# Fitting a nanobody to an SCP domain, one side chain at a time

The most distinctive residue of this site was a target tryptophan, sitting in a loop just ahead of a β-strand. The target was an SCP domain-containing protein from the Terrabacteria group, and the binder was a nanobody (VHH). All structures and outcomes here came from a structural model, so treat them as plausible predictions that have not been checked by experiment.

Target sequence: MVKLVNAERSKAGCSPLTVNAKLTKAAQDHSQDMADHKNMSHTGSDGSSPGDRITKAGYSWSAYGENVAYGYNSPESVMQGWMTSPGHKRNILDCSFKEIGVGHAQPGDYWTQDFGAAQ

Starting nanobody: QVQLVESGGALVQPGGSLRLSCAASGRSISDDAVRWYRQAPGKEREWVAYISVGARLILYEDSVKGRFTISRDDARNTVYLQMNSLKPEDTAVYYCAAGVLIESAHRLYWGQGTQVTVSS

Predicted starting complex, target first:
Amino acid sequence: MVKLVNAERSKAGCSPLTVNAKLTKAAQDHSQDMADHKNMSHTGSDGSSPGDRITKAGYSWSAYGENVAYGYNSPESVMQGWMTSPGHKRNILDCSFKEIGVGHAQPGDYWTQDFGAAQ
Amino acid sequence: QVQLVESGGALVQPGGSLRLSCAASGRSISDDAVRWYRQAPGKEREWVAYISVGARLILYEDSVKGRFTISRDDARNTVYLQMNSLKPEDTAVYYCAAGVLIESAHRLYWGQGTQVTVSS
Repeated sequence: MVKLVNAERSKAGCSPLTVNAKLTKAAQDHSQDMADHKNMSHTGSDGSSPGDRITKAGYSWSAYGENVAYGYNSPESVMQGWMTSPGHKRNILDCSFKEIGVGHAQPGDYWTQDFGAAQ
Repeated sequence: QVQLVESGGALVQPGGSLRLSCAASGRSISDDAVRWYRQAPGKEREWVAYISVGARLILYEDSVKGRFTISRDDARNTVYLQMNSLKPEDTAVYYCAAGVLIESAHRLYWGQGTQVTVSS
């Protein structure tokens, strides 16, 4: 996943993203929440926003973005789906982000990308 | 275009109380999560408190837990920080910041700050 993201960012002239453990925890927990409830949404089952989740995980952000998807059985397929979606593509290609966390959960192949720029 | 204006900063004795206000204009604060930060002289800006949309999640930095209370009044387009049992180490410029959705990403917008001084 992260390698594919950084390949697209390189084409756009952005710096590569580095994996952040706090963003990864937030992304993985949200993927599992979506899988558990069979509900793809930026809003968690507890009413949380992506900003709430990454803040609770301890990530001090000046900017963040989130991409979600379900039903893609490989990193390559979900990346293709996101890169053909203008809003999702904007997050992947936002040069202001420096860090990323990725989540993937079963059943249903629920995916989450949490992008961040630290304070 | 959002603007945030903090108010309520003052000189106060140790053990005293203050209520800070963060008044928003240009958009409804009800759509935004809001944070308070502070910056003491010679120190980095530090996070103090967080309130989500609808007040579903409220978090505090450990040194202020039990003394500070963040709240929101969406009808008045304002977020508050009630500060009790103030200590000299609470002396700082206090800033509010809102996470505003711009296209597909959230970005922090900052107020100008209000000075709080705790001194005997």

Numbering is sequential along each chain and follows no antibody scheme. In the starting model, the binder's CDR3 ran along the target strand from S62 to Y64 and reached a helix and loop spanning G87 to F97. CDR2 lay against the target helix carrying D52 and T55, while the tryptophan, W61, met both CDR1 and CDR3. At each step a script made one substitution in the incumbent, meaning the best design so far.

## CDR3 against the target's helix and loop, G87 to F97

The short version for A105W: worse predicted binding. The binder's A105 had rested against target F97, and with tryptophan there the model found no reliable placement for the nanobody. An aromatic pairing can look attractive on paper, but a space that suited a methyl group probably could not take an indole.

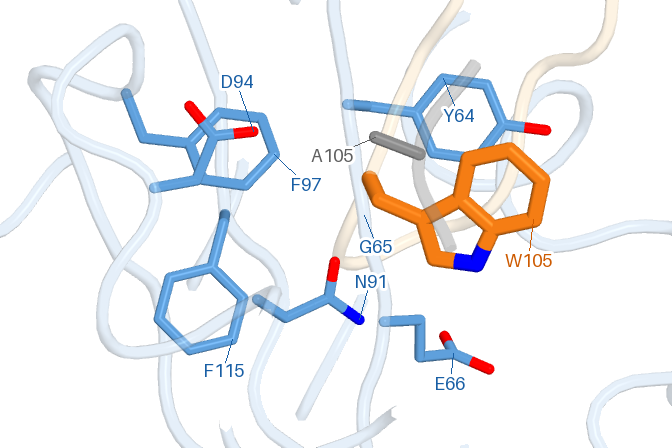
A105W laid onto the earlier design's pose near target Y64, N91 and F97, with the old side chain in gray, the new one in orange and target residues in blue. Each close-up shows one of several predicted models, with close polar atoms joined by dashes; the description keeps to bonds found in a majority of the models.

With R107S in place, predicted binding was weaker than for the incumbent. The binder's R107 had formed a salt bridge with target D94 and a hydrogen bond with S96. The variant's docking was uncertain, but serine is neutral and much shorter, so it presumably could not replace those interactions.

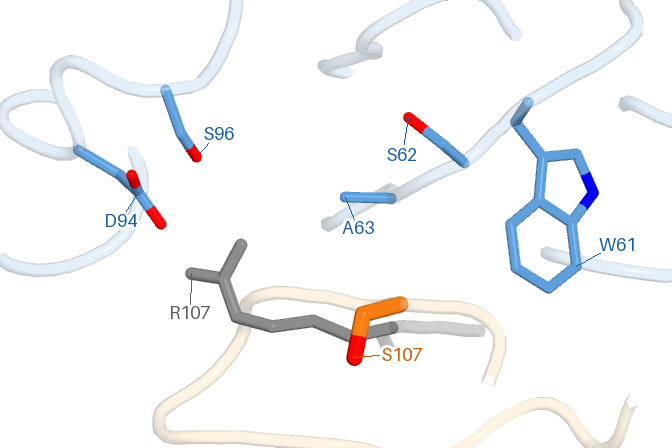
R107S overlaid on the earlier design's pose, with target S62, A63, D94 and S96.

For the S104L variant, the computed affinity declined. The binder's S104 had sat against target G87 and hydrogen-bonded to N91, whereas the leucine version gave no trustworthy complex. Losing the hydroxyl and pushing a larger group toward the helix were both plausible causes, and this step could not separate them.

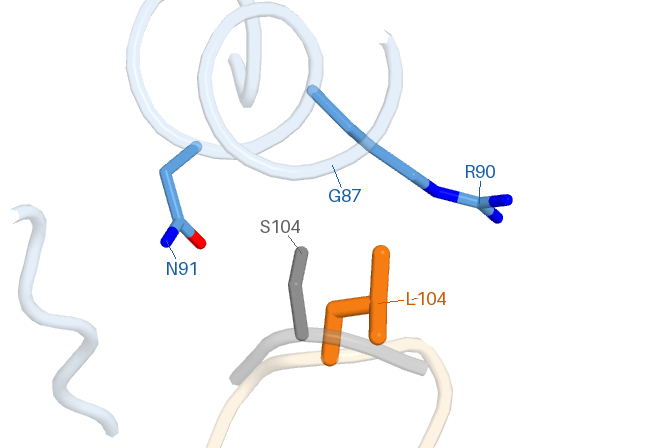
S104L beside target G87, R90 and N91.

Binding after R107Q was predicted to be weaker. Glutamine is longer than serine and can donate hydrogen bonds, yet the model again failed to settle on a binding mode. That suggested a neutral polar group was a poor stand-in for arginine opposite the target's acidic D94.

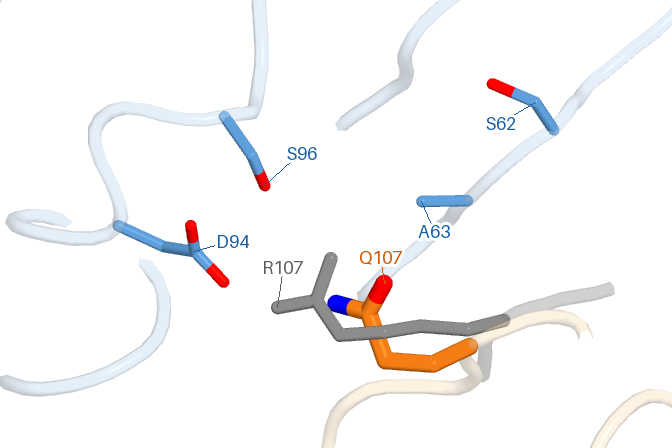
R107Q with target S62, A63, D94 and S96.

When S104T was applied to the binder, modelled binding went up, and this variant replaced the starting design as the incumbent. Threonine kept the contact with target G87 and the hydrogen bond to N91, and it added packing against R90. Nearby, the binder's H106 picked up a contact with target W61. Read alongside the leucine result, this suggested that the position had room for an extra methyl group on a side chain that stayed small and kept its hydroxyl.

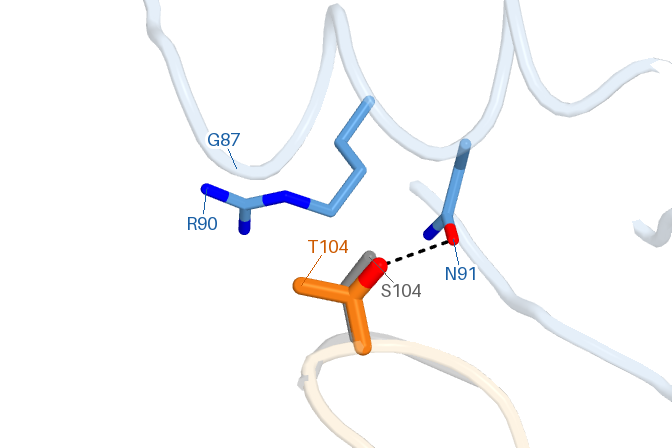
S104T beside target G87, R90 and N91.

In brief, R107K was predicted to bind worse than the new incumbent. Lysine kept the positive charge but only lay against target A63, giving up both the salt bridge to D94 and the hydrogen bond to S96. Since serine, glutamine and lysine all fell short, the site seemed to need the reach and flat, multi-donor shape of arginine's guanidinium group as well as its charge.

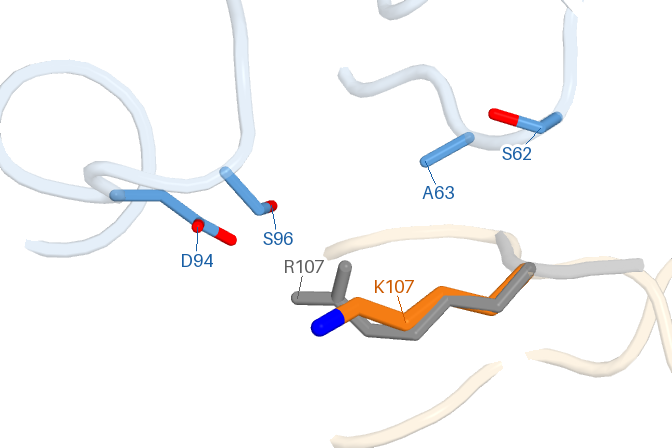
R107K among target S62, A63, D94 and S96.

## CDR2 around target D52, and CDR3 at target Y64

With L57F in place, binding was predicted to be stronger than for the incumbent. Going into this step, the binder's L57 in CDR2 touched only target D52. Phenylalanine held that contact and also covered D46, G47 and S48 in the preceding loop. Glycine leaves the backbone around it exposed, and a broad, flat ring probably suited that shallow surface. The incumbent became L57F/S104T.

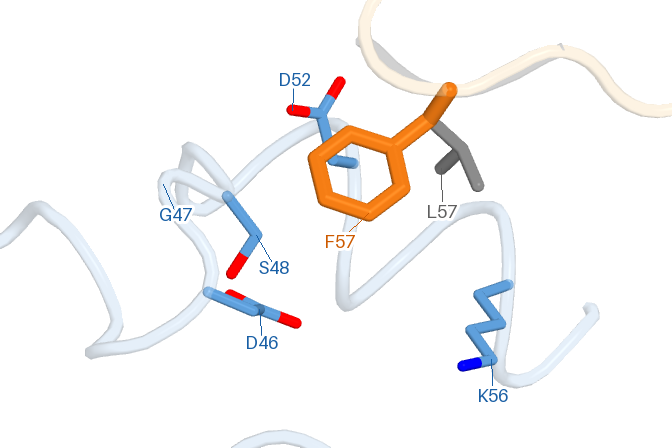
L57F with target D46, G47, S48, D52 and K56.

For the H106M variant, predicted affinity fell sharply. The binder's H106 in CDR3 had paired backbone to backbone with target Y64, with further hydrogen bonding and packing to the same residue. Methionine yielded no dependable pose. It could in principle have kept the backbone pairing, so the loss pointed to the polar imidazole ring as an important part of the fit.

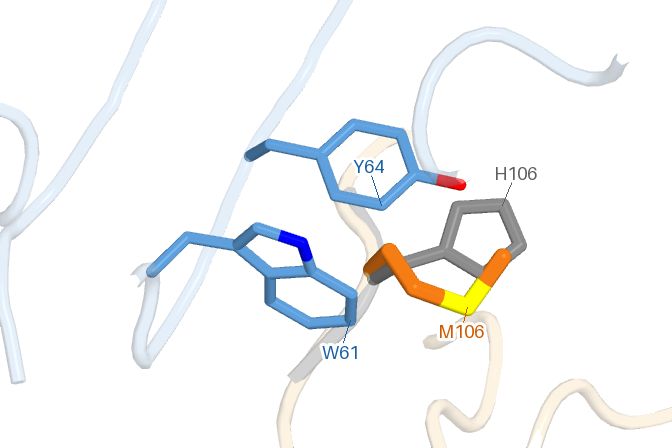
H106M next to target W61 and Y64.

Binding after S52R was predicted to be far weaker. The binder's S52 in CDR2 had only grazed the target's D52 (the matching numbers are a coincidence). An arginine near an aspartate might have made a salt bridge, but no convincing complex emerged. Most likely the long side chain had too little room, as can happen where a small residue sits close to the partner's surface.

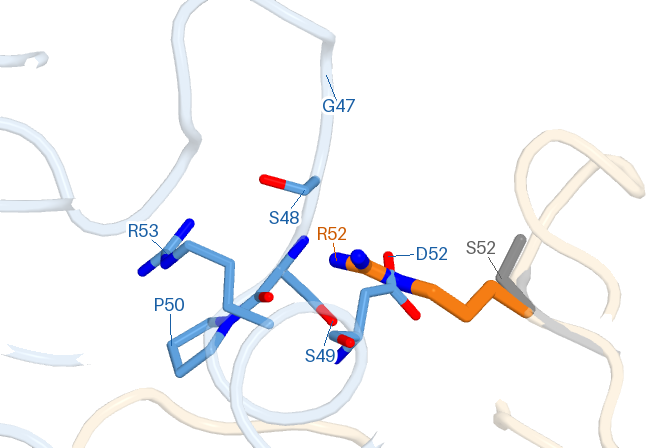
S52R superimposed on the earlier design's pose, near target S48, S49, D52 and R53.

When F57P was applied, expected binding dropped steeply. The ring that had covered target D46 to S48 and D52 was gone, and the nanobody could no longer be placed with confidence. Proline also restricts the backbone and removes its amide hydrogen, so it may have distorted CDR2 as well.

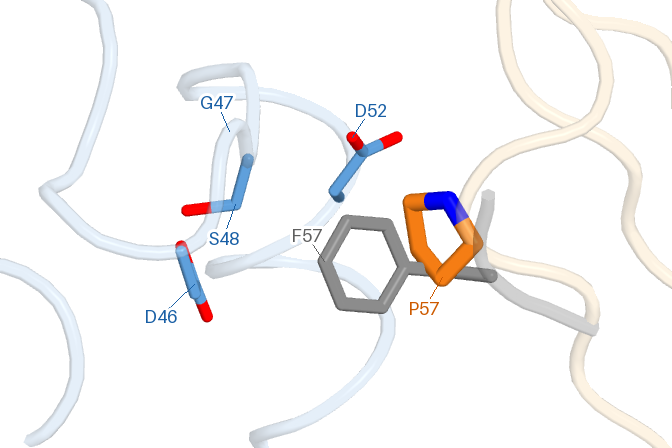
F57P facing target D46, G47, S48 and D52.

## CDR1 at target W61

The short version for R35I: better predicted binding. The binder's R35 had packed against target W61 and hydrogen-bonded to its backbone, and isoleucine kept only the packing. The contacts alone therefore did not explain the gain. One possibility was that a compact hydrophobic side chain cost less to bury beside the indole than a flexible, charged one. The substitution was carried forward, making the incumbent R35I/L57F/S104T.

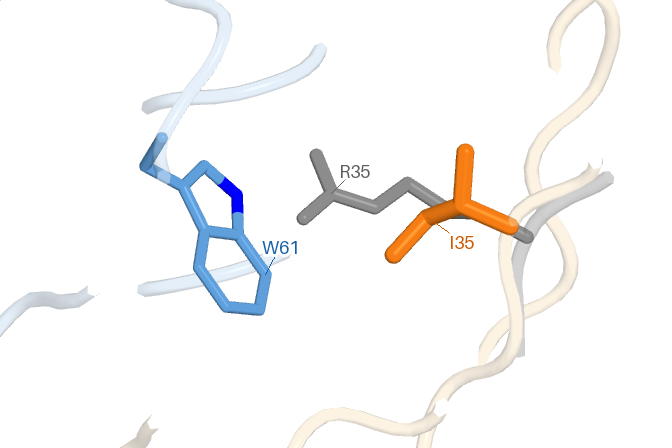
R35I alongside target W61.

## CDR2 over the target's loop and helix, and CDR3 at target S62

With F57R in place, computed binding was much weaker than for the incumbent. Target D46 and D52 might have seemed natural partners for a positive charge, but the variant had no well-defined bound arrangement. The phenylalanine's packing across this patch apparently mattered more than matching its charge.

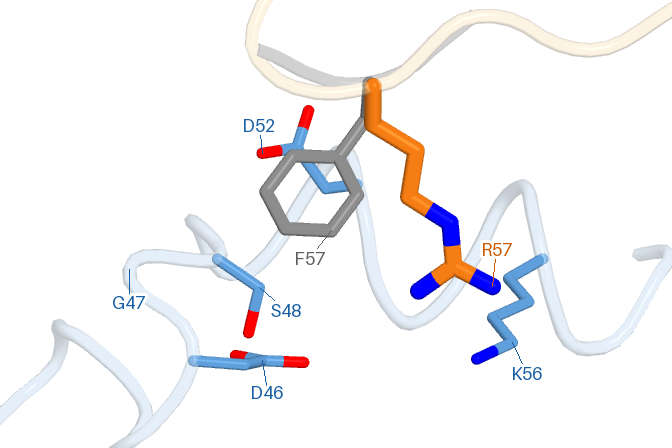
F57R laid onto the earlier design's pose, with target D46, G47, S48, D52 and K56.

For the F57L variant, which restored the original residue, predicted affinity declined. Leucine reached target D52 but left D46, G47 and S48 uncovered. The effect also spread to other binder residues: Y50 lost its hydrogen bond to the backbone of target D52, and R56 came away from target G47. The result agreed with the earlier L57F step and suggested that the ring helped seat the rest of CDR2.

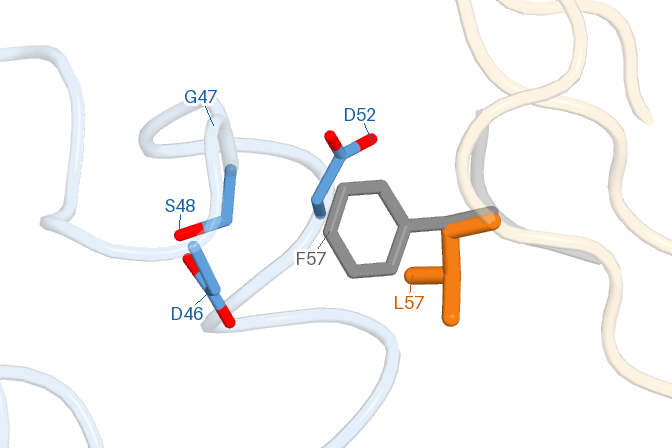
F57L beside target D46, G47, S48 and D52.

Binding after Y50E was predicted to be far weaker. The binder's Y50 had packed against target D52 and T55 and hydrogen-bonded to both the side chain and the backbone of D52. Glutamate gave all that up and put a negative charge close to the aspartate. In addition, binder R56 lost its hydrogen bond to the backbone of target D46, and binder L59 lost contact with target T55. Repulsion and the missing ring probably both contributed.

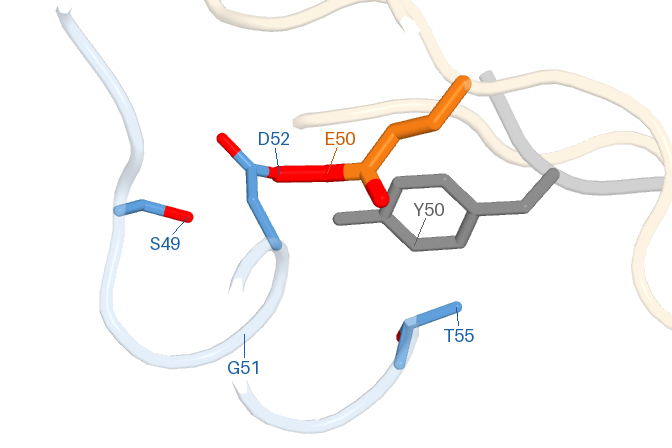
Y50E with target S49, G51, D52 and T55.

When L108I was applied, modelled binding went down a long way. The binder's L108 in CDR3 had nestled against target W61 and S62 while its backbone hydrogen-bonded to that of S62. Isoleucine has the same atoms, yet it gave no credible docking. Moving the branch next to the backbone may have spoiled the close fit that allowed packing and strand pairing together.

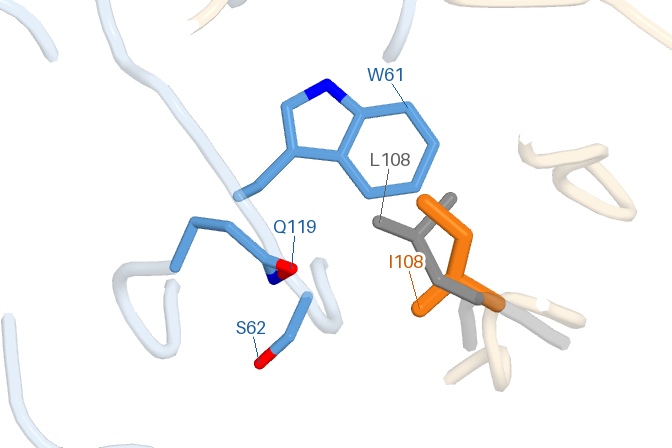
L108I near target W61, S62 and Q119.

In brief, F57V was predicted to bind much worse. Valine retained contact with target D52 but not with the D46 to S48 loop. Binder R56 lost its packing against target G47, and over in CDR3, E103 lost its packing against target R90. The computed loss was larger than with leucine, consistent with a shorter side chain supporting the interface even less well.

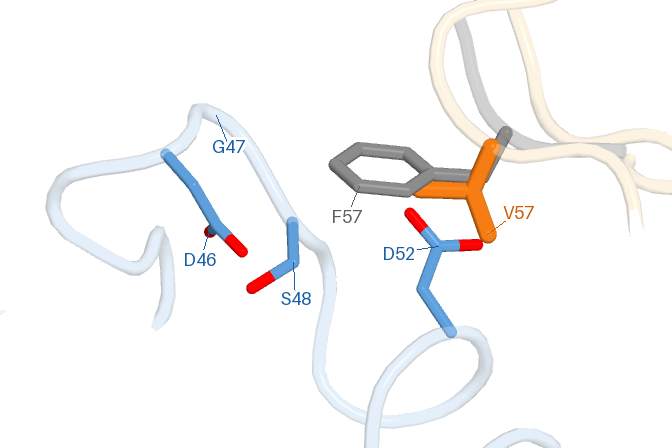
F57V with target D46, G47, S48 and D52.

With L108Y in place, predicted binding was far weaker than for the incumbent. Leucine's fit against target W61 and S62 gave way to a complex the model could not resolve. Tyrosine was probably too bulky, and together with the isoleucine result this suggested that the position was selective for shape.

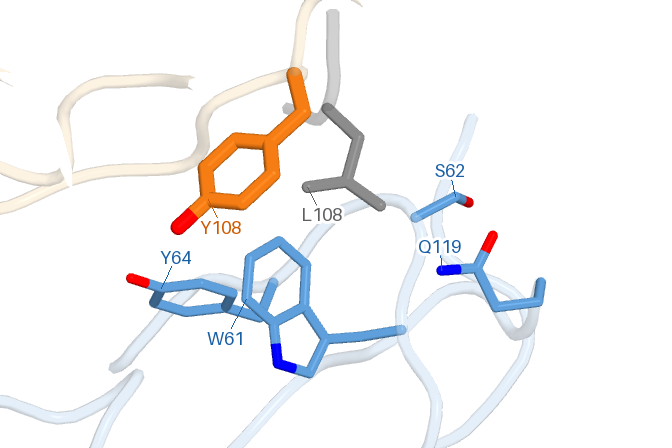
L108Y among target W61, S62, Y64 and Q119.

## The whole interface

The best design was R35I/L57F/S104T, which was predicted to bind far better than the starting nanobody.

Final sequence: QVQLVESGGALVQPGGSLRLSCAASGRSISDDAVIWYRQAPGKEREWVAYISVGARFILYEDSVKGRFTISRDDARNTVYLQMNSLKPEDTAVYYCAAGVLIETAHRLYWGQGTQVTVSS

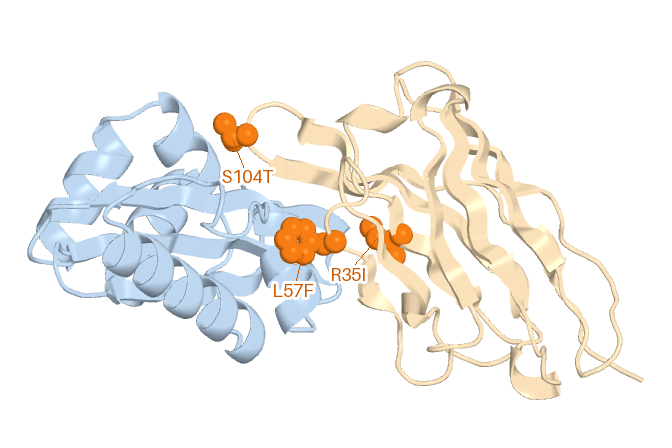
The whole final complex, with the target in pale blue, the binder in pale orange and the side chains changed by R35I/L57F/S104T as orange spheres.

The predictions favored a CDR3 that paired with the target strand, using histidine at 106 against target Y64 and leucine at 108 against W61 and S62. Around that core, they preferred arginine at 107 for target D94 and S96, a small residue at 105 against F97, and threonine at 104 to bond with N91 while packing against G87 and R90. The binder's E103 also formed a salt bridge with target R90, although that position was never varied.

In CDR2, the predictions favored aromatic rings, with tyrosine at 50 on target D52 and T55 and phenylalanine at 57 across the D46 to S48 loop. In CDR1, hydrophobic isoleucine at 35 suited target W61 better than arginine did.

The predictions argued against extra bulk at binder positions 52, 105 and 108, leucine at 104, and an acid at 50 facing target D52. They also disfavored trading the ring at 57 for a smaller or positively charged side chain, or the ring at 106 for methionine. Even the conservative R107K and L108I lowered predicted binding, so side-chain shape appeared to matter to this target along with charge and hydrophobicity.